Adenosylcobinamide kinase is a bacterial enzyme of coenzyme B12 biosynthesis. The site considered here combines a largely hydrophobic surface of helices with neighboring loops that carry aromatic, polar and acidic side chains.

Target sequence: MSGKIILVTGGARSGKSTFAEQYASEQRKTVAYIATAQIYDTEMQERVTMHRERRPNNWLTYEAPYADADTIKAAAASADVILFDCLTLYTSNLLLSSEAHKHREERVSYILNRVEQLIEAARQSTATVIFVTNEVGLGIVPDNALAREYRDMAGWVNQKVAASAEEVYLVVSGLPVELKKLAVKLGEGGVRHG

The binder is a 117-residue nanobody, which starts as: EVQLVESGGGLVQPGGSLRLSCAASGGDFGLFRTGWFRQAPGKEREFVAAINLLIESTAYADSVKGRFTISADNSKNTAYLQMNSLKPEDTAVYYCAKLEGGRPTDWGQGTLVTVSS

Folding the sequences together gives this model.
């Protein structure tokens, strides 16, 4: 039995987190929430404990800024639905970590490999895994090389997860659109959906 | 190794404003995740504000929300704390810090802010 992968993306304040939480809740199953935010990524009083109160009380919470395959496996052992919030923050955590390599190509390979490990663990699980992310590349191009590298990396992470996902939702102005139902498949002779 | 230098502290009247600066040198990753902390006489150091420029996110302690604004200018390797509507309770030595893993790893030497009539 293989796990289902869903990607939810959108811009800042698009409603994507609300949609992802509602999607998870409507499965009517046990939910694990994987939080990638670190201390001081949000308001001190709105840190993981306070943000937990916006979600149903019975959700399990895993604080995993540097989540790996074992994080997914542990969550899947306790829940049927995993909400991973979020890939863009996760990518930022990896890029800025002491584990990041000095050269751009090594950093790219490292981060994409870490994301592949999450995908593989999700696929090997029995859970539905919902990854939340951001369309960072639609914003203003930064004036700093590392920030541009992050922007590129976030885009590649999104593509990698989307390629593996059965469903991909773009949320714009609170309105979700399922992209794989609409996406063009060049050279494949038909429409394919995940 | 990043070095951080704060400036802009001083004596100000209640209701006044100050802008603190934190200049970074020597590091590639100095100001993408930066925090401001403060230590009042006889108290523990406390969190004030933080910024993550890669994800365009800010965080504030409840005691300063709406009055303080953190920002950064990567072209100048400088982070800022704009402090408005200052109160005597804001009197402290203010420190900037580089954040890694969400925790301070490198500190400036601090700048004194005194709010007194």
């Amino acid at each position: 039995m293989s796990g289902k992968i869903i990607l939810v993306t959108g811009g800042a304040r698009s409603g994507k987190s609300t949609f992802a939480e509602q999607y998870a809740s409507e499965q009517r199953k046990t939910v694990a929430y994987i939080a990638t935010a670190q201390i001081y990524d949000t308001e001190m009083q709105e840190r993981v404990t306070m943000h937990r109160e916006r979600r149903p009380n019975n959700w399990l919470t895993y604080e995993a800024p540097y989540a790996d395959a074992d994080t997914i496996k542990a969550a899947a052992a306790s829940a049927d639905v995993i909400l991973f919030d979020c890939l863009t923050l996760y990518t930022s955590n990896l890029l800025l970590s002491s584990e990041a390599h000095k050269h751009r190509e090594e950093r790219v390979s490292y981060i994409l490999n870490r994301v592949e490990q999450l995908i593989e663990a999700a696929r090997q699980s029995t859970a539905t895994v919902i990854f939340v992310t951001n369309e960072v590349g639609l914003g203003i191009v930064p004036d700093n090389a590392l920030a541009r590298e992050y922007r590129d990396m976030a885009g590649w992470v999104n593509q990698k997860v989307a390629a593996s996902a059965e469903e991909v939702y773009l949320v714009v102005s609170g309105l979700p659109v399922e992209l794989k139902k609409l996406a063009v498949k060049l050279g494949e002779g038909g429409v394919r959906h995940g | 190794e990043v070095q951080l230098v704060e400036s802009g502290g001083g004596l100000v009247q209640p209701g006044g404003s100050l802008r603190l600066s934190c200049a970074a040198s020597g590091g590639d990753f100095g100001l993408f995740r930066t925090g401001w902390f403060r230590q009042a006489p006889g108290k523990e150091r406390e969190f004030v504000a933080a910024i993550n420029l890669l994800i365009e996110s800010t965080a504030y302690a409840d005691s300063v929300k709406g009055r303080f604004t953190i920002s950064a200018d990567n072209s100048k390797n400088t982070a800022y704390l704009q402090m408005n509507s200052l109160k005597p309770e804001d009197t402290a030595v203010y420190y900037c810090a580089k954040l890694e893993g969400g925790r301070p790893t490198d500190w400036g030497q601090g700048t004194l802010v005194t709010v007194s009539s």

Residues are numbered sequentially along each chain, not by an antibody scheme. All structures and binding effects described here are predictions, and none is an experimental result.

At the outset, the binder's CDR1 and CDR2 loops cover target Leu89, Leu96, Leu146 and Tyr150. Framework and CDR2 residues surround target Tyr40, while CDR3 reaches target Gln38. Each variant is made from the template, meaning the best design so far, and compared with it.

## Variant 1: Leu99Phe + Glu100His

In CDR3, Leu99 grazes target Tyr40, and Glu100 lightly touches target Gln38, Leu96 and Ser97. Replacing both is expected to leave affinity about the same, so the template stays. Phe99 rests against Tyr40, His100 hydrogen-bonds to target Glu99, and binder Lys65 forms a salt bridge with target Glu43. The contacts do not explain why these additions bring no gain.

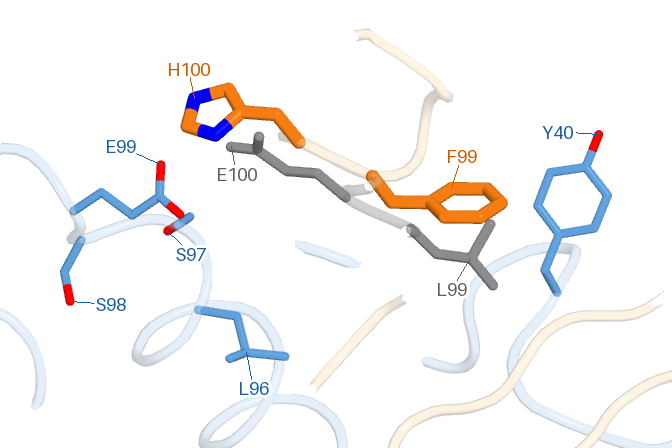
Leu99Phe + Glu100His near target Tyr40 and Glu99, with old side chains in gray, new ones in orange and target residues in blue. These views use one predicted model apiece and draw its polar contacts as dashes; the description keeps to bonds found in a majority of the models.

## Variant 2: Leu54Arg + Ser57His

In CDR2, Leu54 nestles among target Leu96, Ala147 and Tyr150, while Ser57 hydrogen-bonds to the backbone of target Asp41. This pair is expected to reduce affinity sharply, and no reliable bound structure emerges. Burying a charge in a hydrophobic patch is a likely cost, although losing the serine's bond may also matter.

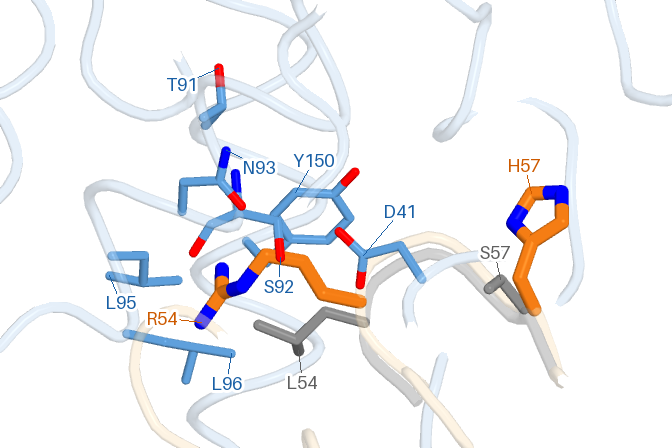
Leu54Arg + Ser57His laid onto the template's pose, near target Asp41, Leu96 and Tyr150.

## Variant 3: Asp28Thr + Phe32Gly + Arg33Asn

In CDR1, Asp28 has no stable partner, and Phe32 lies against target Asn144 and Leu146. Arg33 hydrogen-bonds to target Gln38, touches target Leu96 and forms a salt bridge with target Asp41. The replacements are expected to reduce affinity.

Gly32 loses contact, and Asn33 only brushes target Tyr40 and Leu96. Binder Asn52 gains a hydrogen bond to target Ser92, but binder Asp62 approaches the similarly charged target Glu43. The lost contacts and this repulsion probably outweigh the gains.

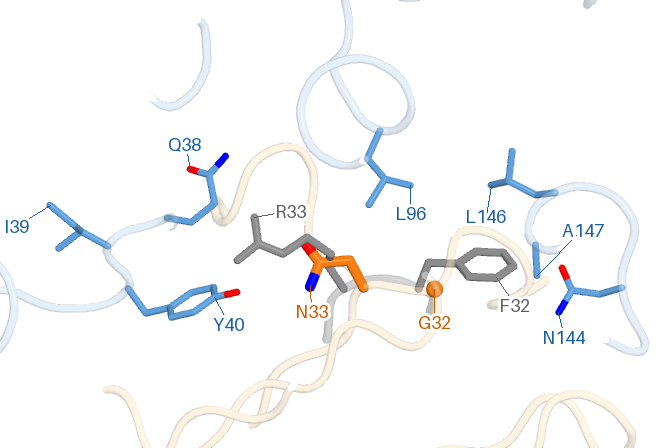
Phe32Gly + Arg33Asn near target Gln38, Tyr40, Leu96 and Leu146.

## Variant 4: Leu54Met + Ala59His

Binder Leu54 occupies the hydrophobic patch, and Ala59, also in CDR2, sits against target Tyr40 and Thr42. A large reduction in affinity is expected, with no dependable placement of the binder. Methionine preserves hydrophobicity, so histidine crowding Tyr40 is a plausible cause, but the two effects cannot be separated.

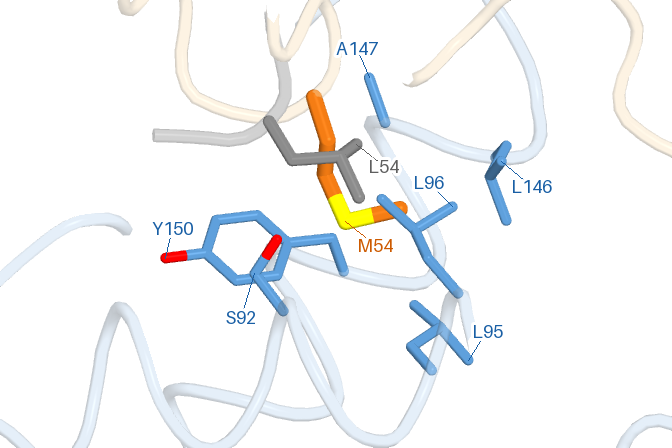
Leu54Met among target Leu96, Ala147 and Tyr150.

## Variant 5: Leu54Asp + Ala59Arg

The same binder residues, facing target Leu96 and Tyr40 respectively, now become charged. This is expected to reduce affinity greatly, and the bound arrangement is uncertain. Charged groups give up water reluctantly, and these mostly nonpolar surfaces probably offer little in return.

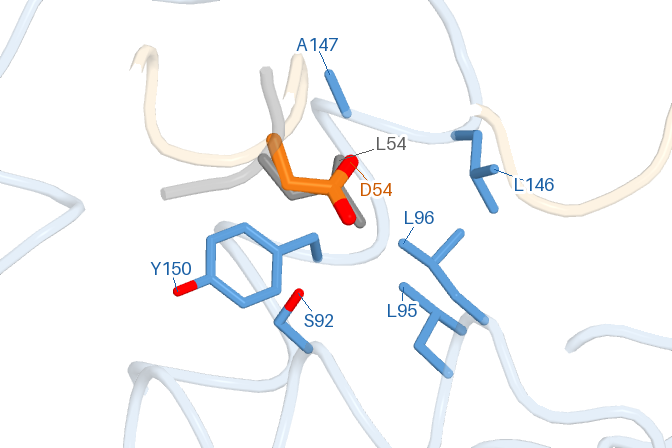
Leu54Asp laid onto the template's pose, beside target Leu96, Leu146 and Tyr150.

## Variant 6: Ala50Pro + Gly102Lys

Ala50 in CDR2 touches target Tyr40, and the backbone of Gly102 in CDR3 hydrogen-bonds to target Gln38. Predicted affinity falls steeply, leaving no trustworthy complex to inspect. The cause may lie in the backbone: proline can disrupt a strand, and lysine cannot easily adopt every turn open to glycine.

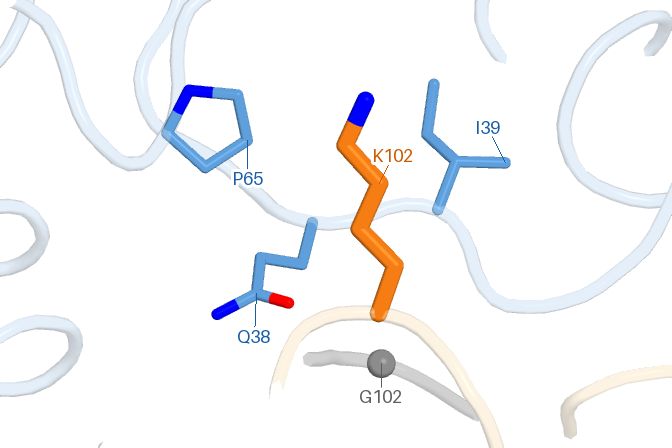
Gly102Lys near target Gln38, Ile39 and Pro65.

## Variant 7: Ser57Thr + Gly101Gln

Binder Ser57 bonds to the backbone of target Asp41, while Gly101 in CDR3 uses its own backbone to bond to target Gln38. Affinity is expected to hold roughly steady, and the template is kept. Thr57 now touches target Glu43, and Gln101 reaches target Tyr66. The new packing may offset the lost hydrogen bonds, neither of which appears indispensable.

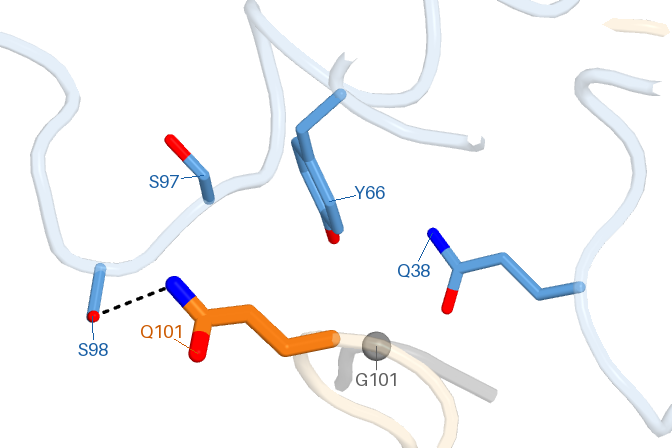
Gly101Gln near target Gln38 and Tyr66.

## Variant 8: Leu54His + Ala59Gly

Binder Leu54 contacts target Leu96, Ala147 and Tyr150, and binder Ala59 contacts target Tyr40 and Thr42. The pair is expected to reduce affinity severely. No convincing pose is found, but histidine plausibly fits the patch poorly, while glycine removes a methyl group beside Tyr40.

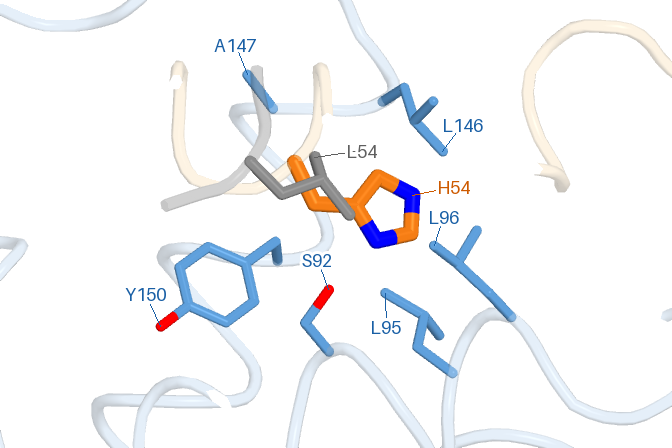
Leu54His among target Leu96, Ala147 and Tyr150.

## Variant 9: Leu54Val + Ser57Asp + Leu99Lys

On the binder, Leu54 fills the hydrophobic patch, Ser57 bonds to target Asp41, and Leu99 skims target Tyr40. Much lower affinity is expected, and the new contacts cannot be assigned. Valine may be too short, aspartate may repel Asp41, and lysine may put an unpaired charge near Tyr40.

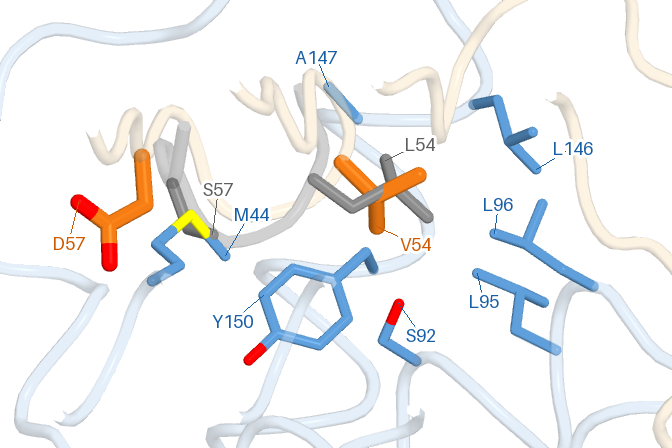
Leu54Val + Ser57Asp with target Met44, Leu96 and Tyr150.

## Variant 10: Arg33Asp + Gly101Val + Gly102Asn

All three original binder residues hydrogen-bond to target Gln38, and Arg33 also pairs with target Asp41. Replacing them is expected to reduce affinity strongly, with no well-defined complex. The charge reversal probably turns attraction to Asp41 into repulsion, and replacing both glycines may strain CDR3.

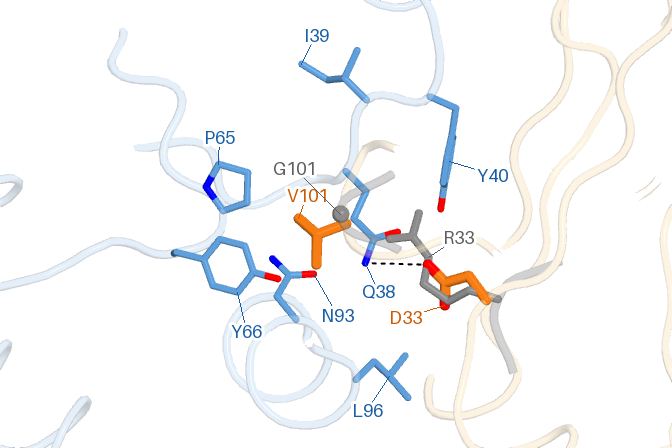
Arg33Asp + Gly101Val near target Gln38, Tyr40 and Tyr66.

## Variant 11: Ile55Ser + Arg103Met

Ile55 in CDR2 leans on target Leu89, whereas Arg103 in CDR3 has no lasting target contact. The variant is expected to reduce affinity by a wide margin, and its position on the target is unresolved. Losing hydrophobic contact at binder position 55 is the simplest explanation, though an indirect role for Arg103 remains possible.

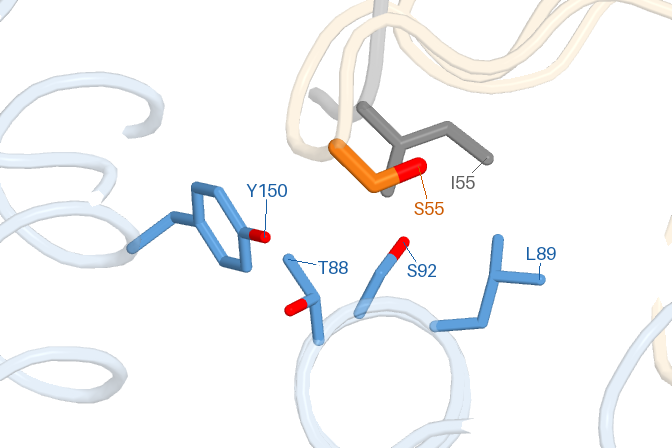
Ile55Ser beside target Leu89 and Tyr150.

## Variant 12: Ile55Val + Gly101Arg

Binder Ile55 touches target Leu89, and the backbone of binder Gly101 bonds to target Gln38. Together these replacements are expected to enhance affinity, and the variant becomes the template.

Val55 keeps Leu89 and adds target Tyr150. Arg101 lies along target Tyr66 and forms a salt bridge with target Glu99, while binder Arg33 gains a hydrogen bond to target Asn93. Valine preserves the hydrophobic character that serine lacks, and arginine offers reach and charge, so either could supply the benefit.

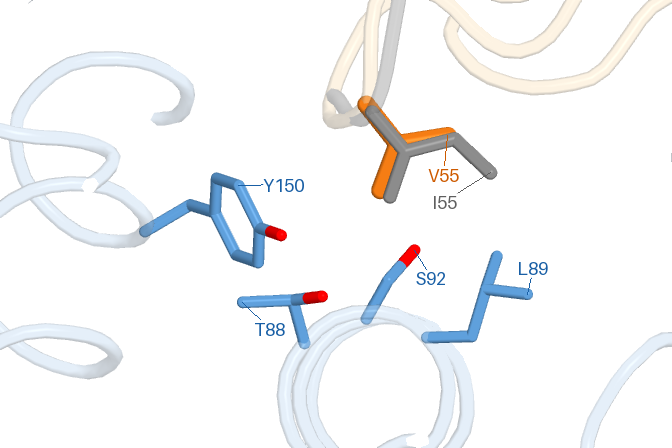
Ile55Val beside target Leu89 and Tyr150.

## Variant 13: Phe32Gly + Arg33Asn

In the new template, Phe32 contacts target Leu96, Asn144 and Leu146, and Arg33 engages target Asp41, Asn93 and Leu96. Little change in affinity is expected, so the pair is not adopted.

The binder shifts, and Asn33 hydrogen-bonds to target Tyr40. Binder Phe37 leaves that tyrosine, and binder Gly102 loses its bond to target Gln38. The pair fares better than in variant 3, perhaps because the template differs or because binder Asp28 is retained.

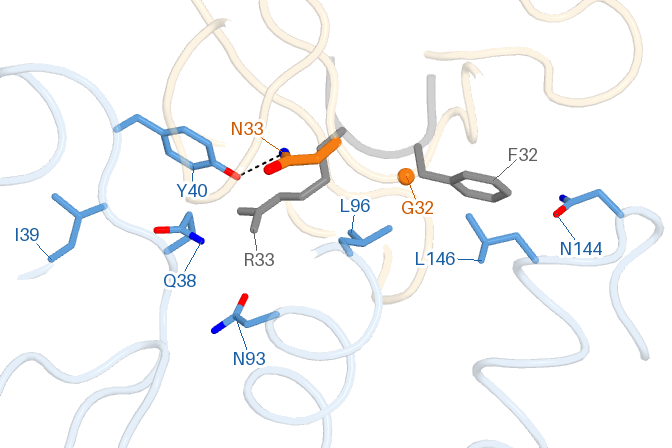
Phe32Gly + Arg33Asn near target Tyr40, Asn93 and Leu146.

## Variant 14: Arg33Asn + Glu100His

Binder Arg33 has its salt bridge to target Asp41 and hydrogen bond to target Asn93, while binder Glu100 just reaches target Ser97 and Ser98. An enhancement in affinity is expected, and both replacements enter the template.

The binder settles differently, with Asn33 bonding to target Tyr40 and touching target Leu96. Binder His100 and Arg101 meet target Ser97, and binder Phe29 meets target Glu99. Arg101 loses its salt bridge, and binder Phe32 and Phe37 lose some packing. Removing a negative charge near target Glu99 may help, but each replacement has also appeared in a neutral variant, so context seems to matter.

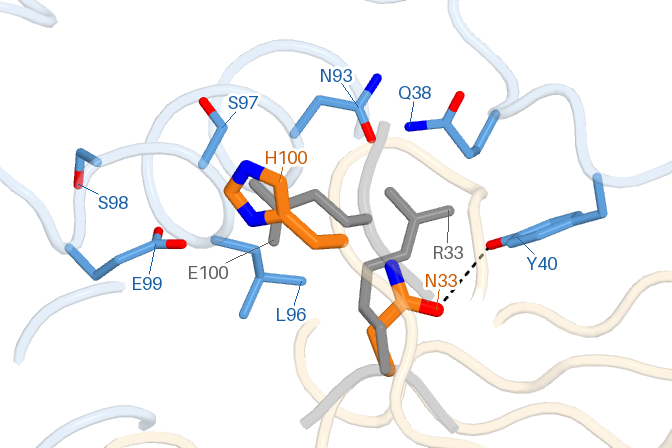
Arg33Asn + Glu100His near target Tyr40, Ser97 and Glu99.

## Variant 15: Phe32Ile + Arg101Lys

Binder Phe32 rests on target Asn144 and Leu146, and binder Arg101 on target Tyr66 and Ser97. The pair is expected to reduce affinity. Ile32 retains only Leu146, while Lys101 keeps both of arginine's partners. Branched isoleucine may suit CDR1 poorly, or lysine may cover Tyr66 less well than arginine's flat end group; the contacts do not settle which.

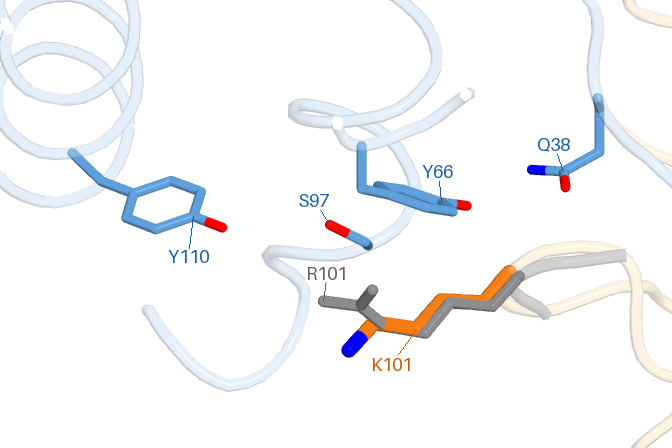
Arg101Lys beside target Tyr66 and Ser97.

## Variant 16: Phe29Tyr + Ala50Ile + Val55Tyr

Binder Phe29 touches target Glu99 and Leu146, binder Ala50 touches target Tyr40, and binder Val55 touches target Leu89 and Tyr150. Enlarging all three is expected to reduce affinity drastically.

Tyr29 adds target Leu96, Ile50 stays on Tyr40, and Tyr55 exchanges Tyr150 for target Cys86 and Thr88. Meanwhile, binder Phe47 and Ala59 both lose Tyr40. The extra bulk probably pries apart the snug fit around that ring.

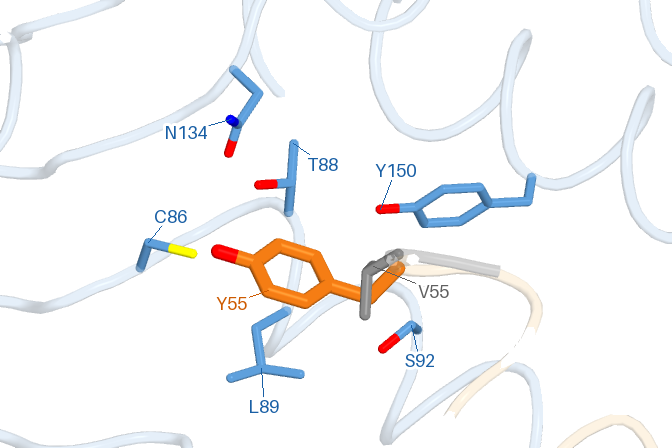
Val55Tyr near target Cys86, Thr88, Leu89 and Tyr150.

## Variant 17: Phe32Arg + Val55Leu

Binder Phe32 covers target Asn144 and Leu146, and binder Val55 spans target Leu89 and Tyr150. Affinity is expected to drop heavily, and no credible binding mode results. Arginine may be poorly accommodated beside Leu146, and leucine, though hydrophobic, may have an unsuitable shape for valine's space.

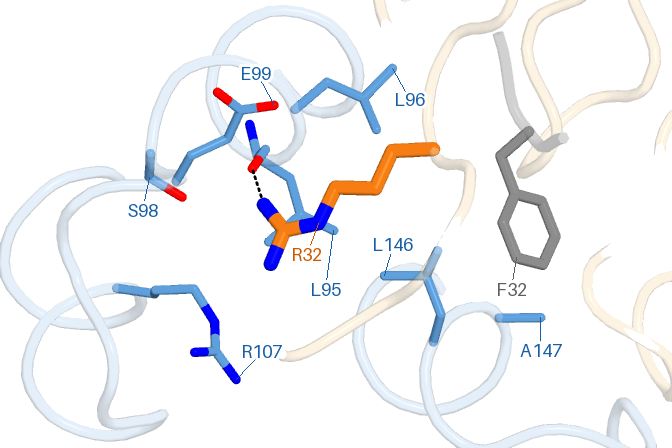
Phe32Arg near target Leu96, Arg107 and Leu146.

## Variant 18: Phe32Gly + Thr34Gly + Leu99Phe

In CDR1, Phe32 lies on target Asn144 and Leu146, and Thr34 makes no consistent contact. In CDR3, Leu99 now sits against target Tyr40. This combination is expected to enhance affinity greatly, and it becomes the template.

Phe99 presses on Tyr40, Gly32 only grazes target Leu96, and Gly34 has no stable partner. Binder Phe29 gains target Leu95 and Leu96, and the backbone of binder Asp28 bonds to target Glu99. In exchange, binder Asn33 leaves Leu96 and binder Val55 leaves target Leu89. The glycines may let CDR1 reshape and seat Phe29 more deeply, although no replacement is tested alone.

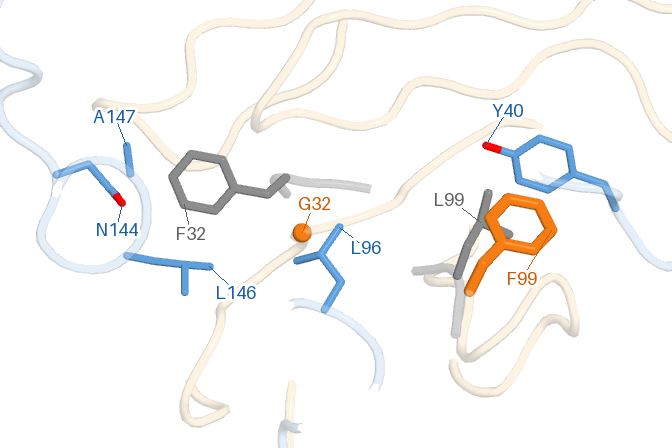
Phe32Gly + Leu99Phe near target Tyr40, Leu96 and Leu146.

## The resulting design

Variant 18 is the best design overall, with the sequence: EVQLVESGGGLVQPGGSLRLSCAASGGDFGLGNGGWFRQAPGKEREFVAAINLLVESTAYADSVKGRFTISADNSKNTAYLQMNSLKPEDTAVYYCAKFHRGRPTDWGQGTLVTVSS

It carries Phe32Gly + Arg33Asn + Thr34Gly + Ile55Val + Leu99Phe + Glu100His + Gly101Arg. Its interface is predicted with confidence, and its expected affinity is far above that of the starting design.

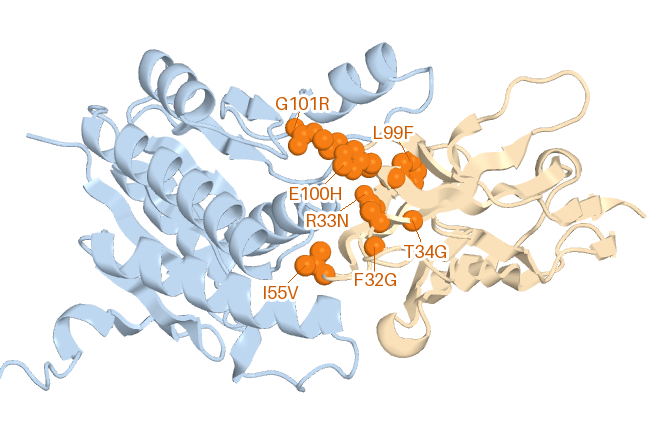
The whole final complex, with the target in pale blue, the binder in pale orange and side chains that differ from the start as orange spheres.

The predictions favor a binder that covers the target's helices with hydrophobic side chains. Binder Phe29 and Leu54 share target Leu96 and Leu146, while a compact Val55 meets target Tyr150. They also favor enclosing target Tyr40, using aromatic residues at binder positions 47 and 99, small alanines at 50 and 59, and a hydrogen-bonding asparagine at 33.

Around these anchors, the favored design has binder His100 and Arg101 against target Ser97, with the arginine also on target Tyr66. Target Glu99 is met by binder Lys98 and the CDR1 backbone, and the backbone of target Asp41 by binder Gly102. Glycines at binder positions 32 and 34 are favored in combination with Phe99, possibly because they allow a closer fit.

The predictions argue against charged or polar side chains at binder positions 54 and 55, added bulk at 50, 55 and 59, and an acid at 33. Every variant that replaces binder Leu54, Ala50, Ala59 or Gly102 has much lower predicted affinity. Because those replacements always come with others, their individual costs are uncertain, but the cautious course is to preserve these residues and vary the CDR1 and CDR3 positions around them.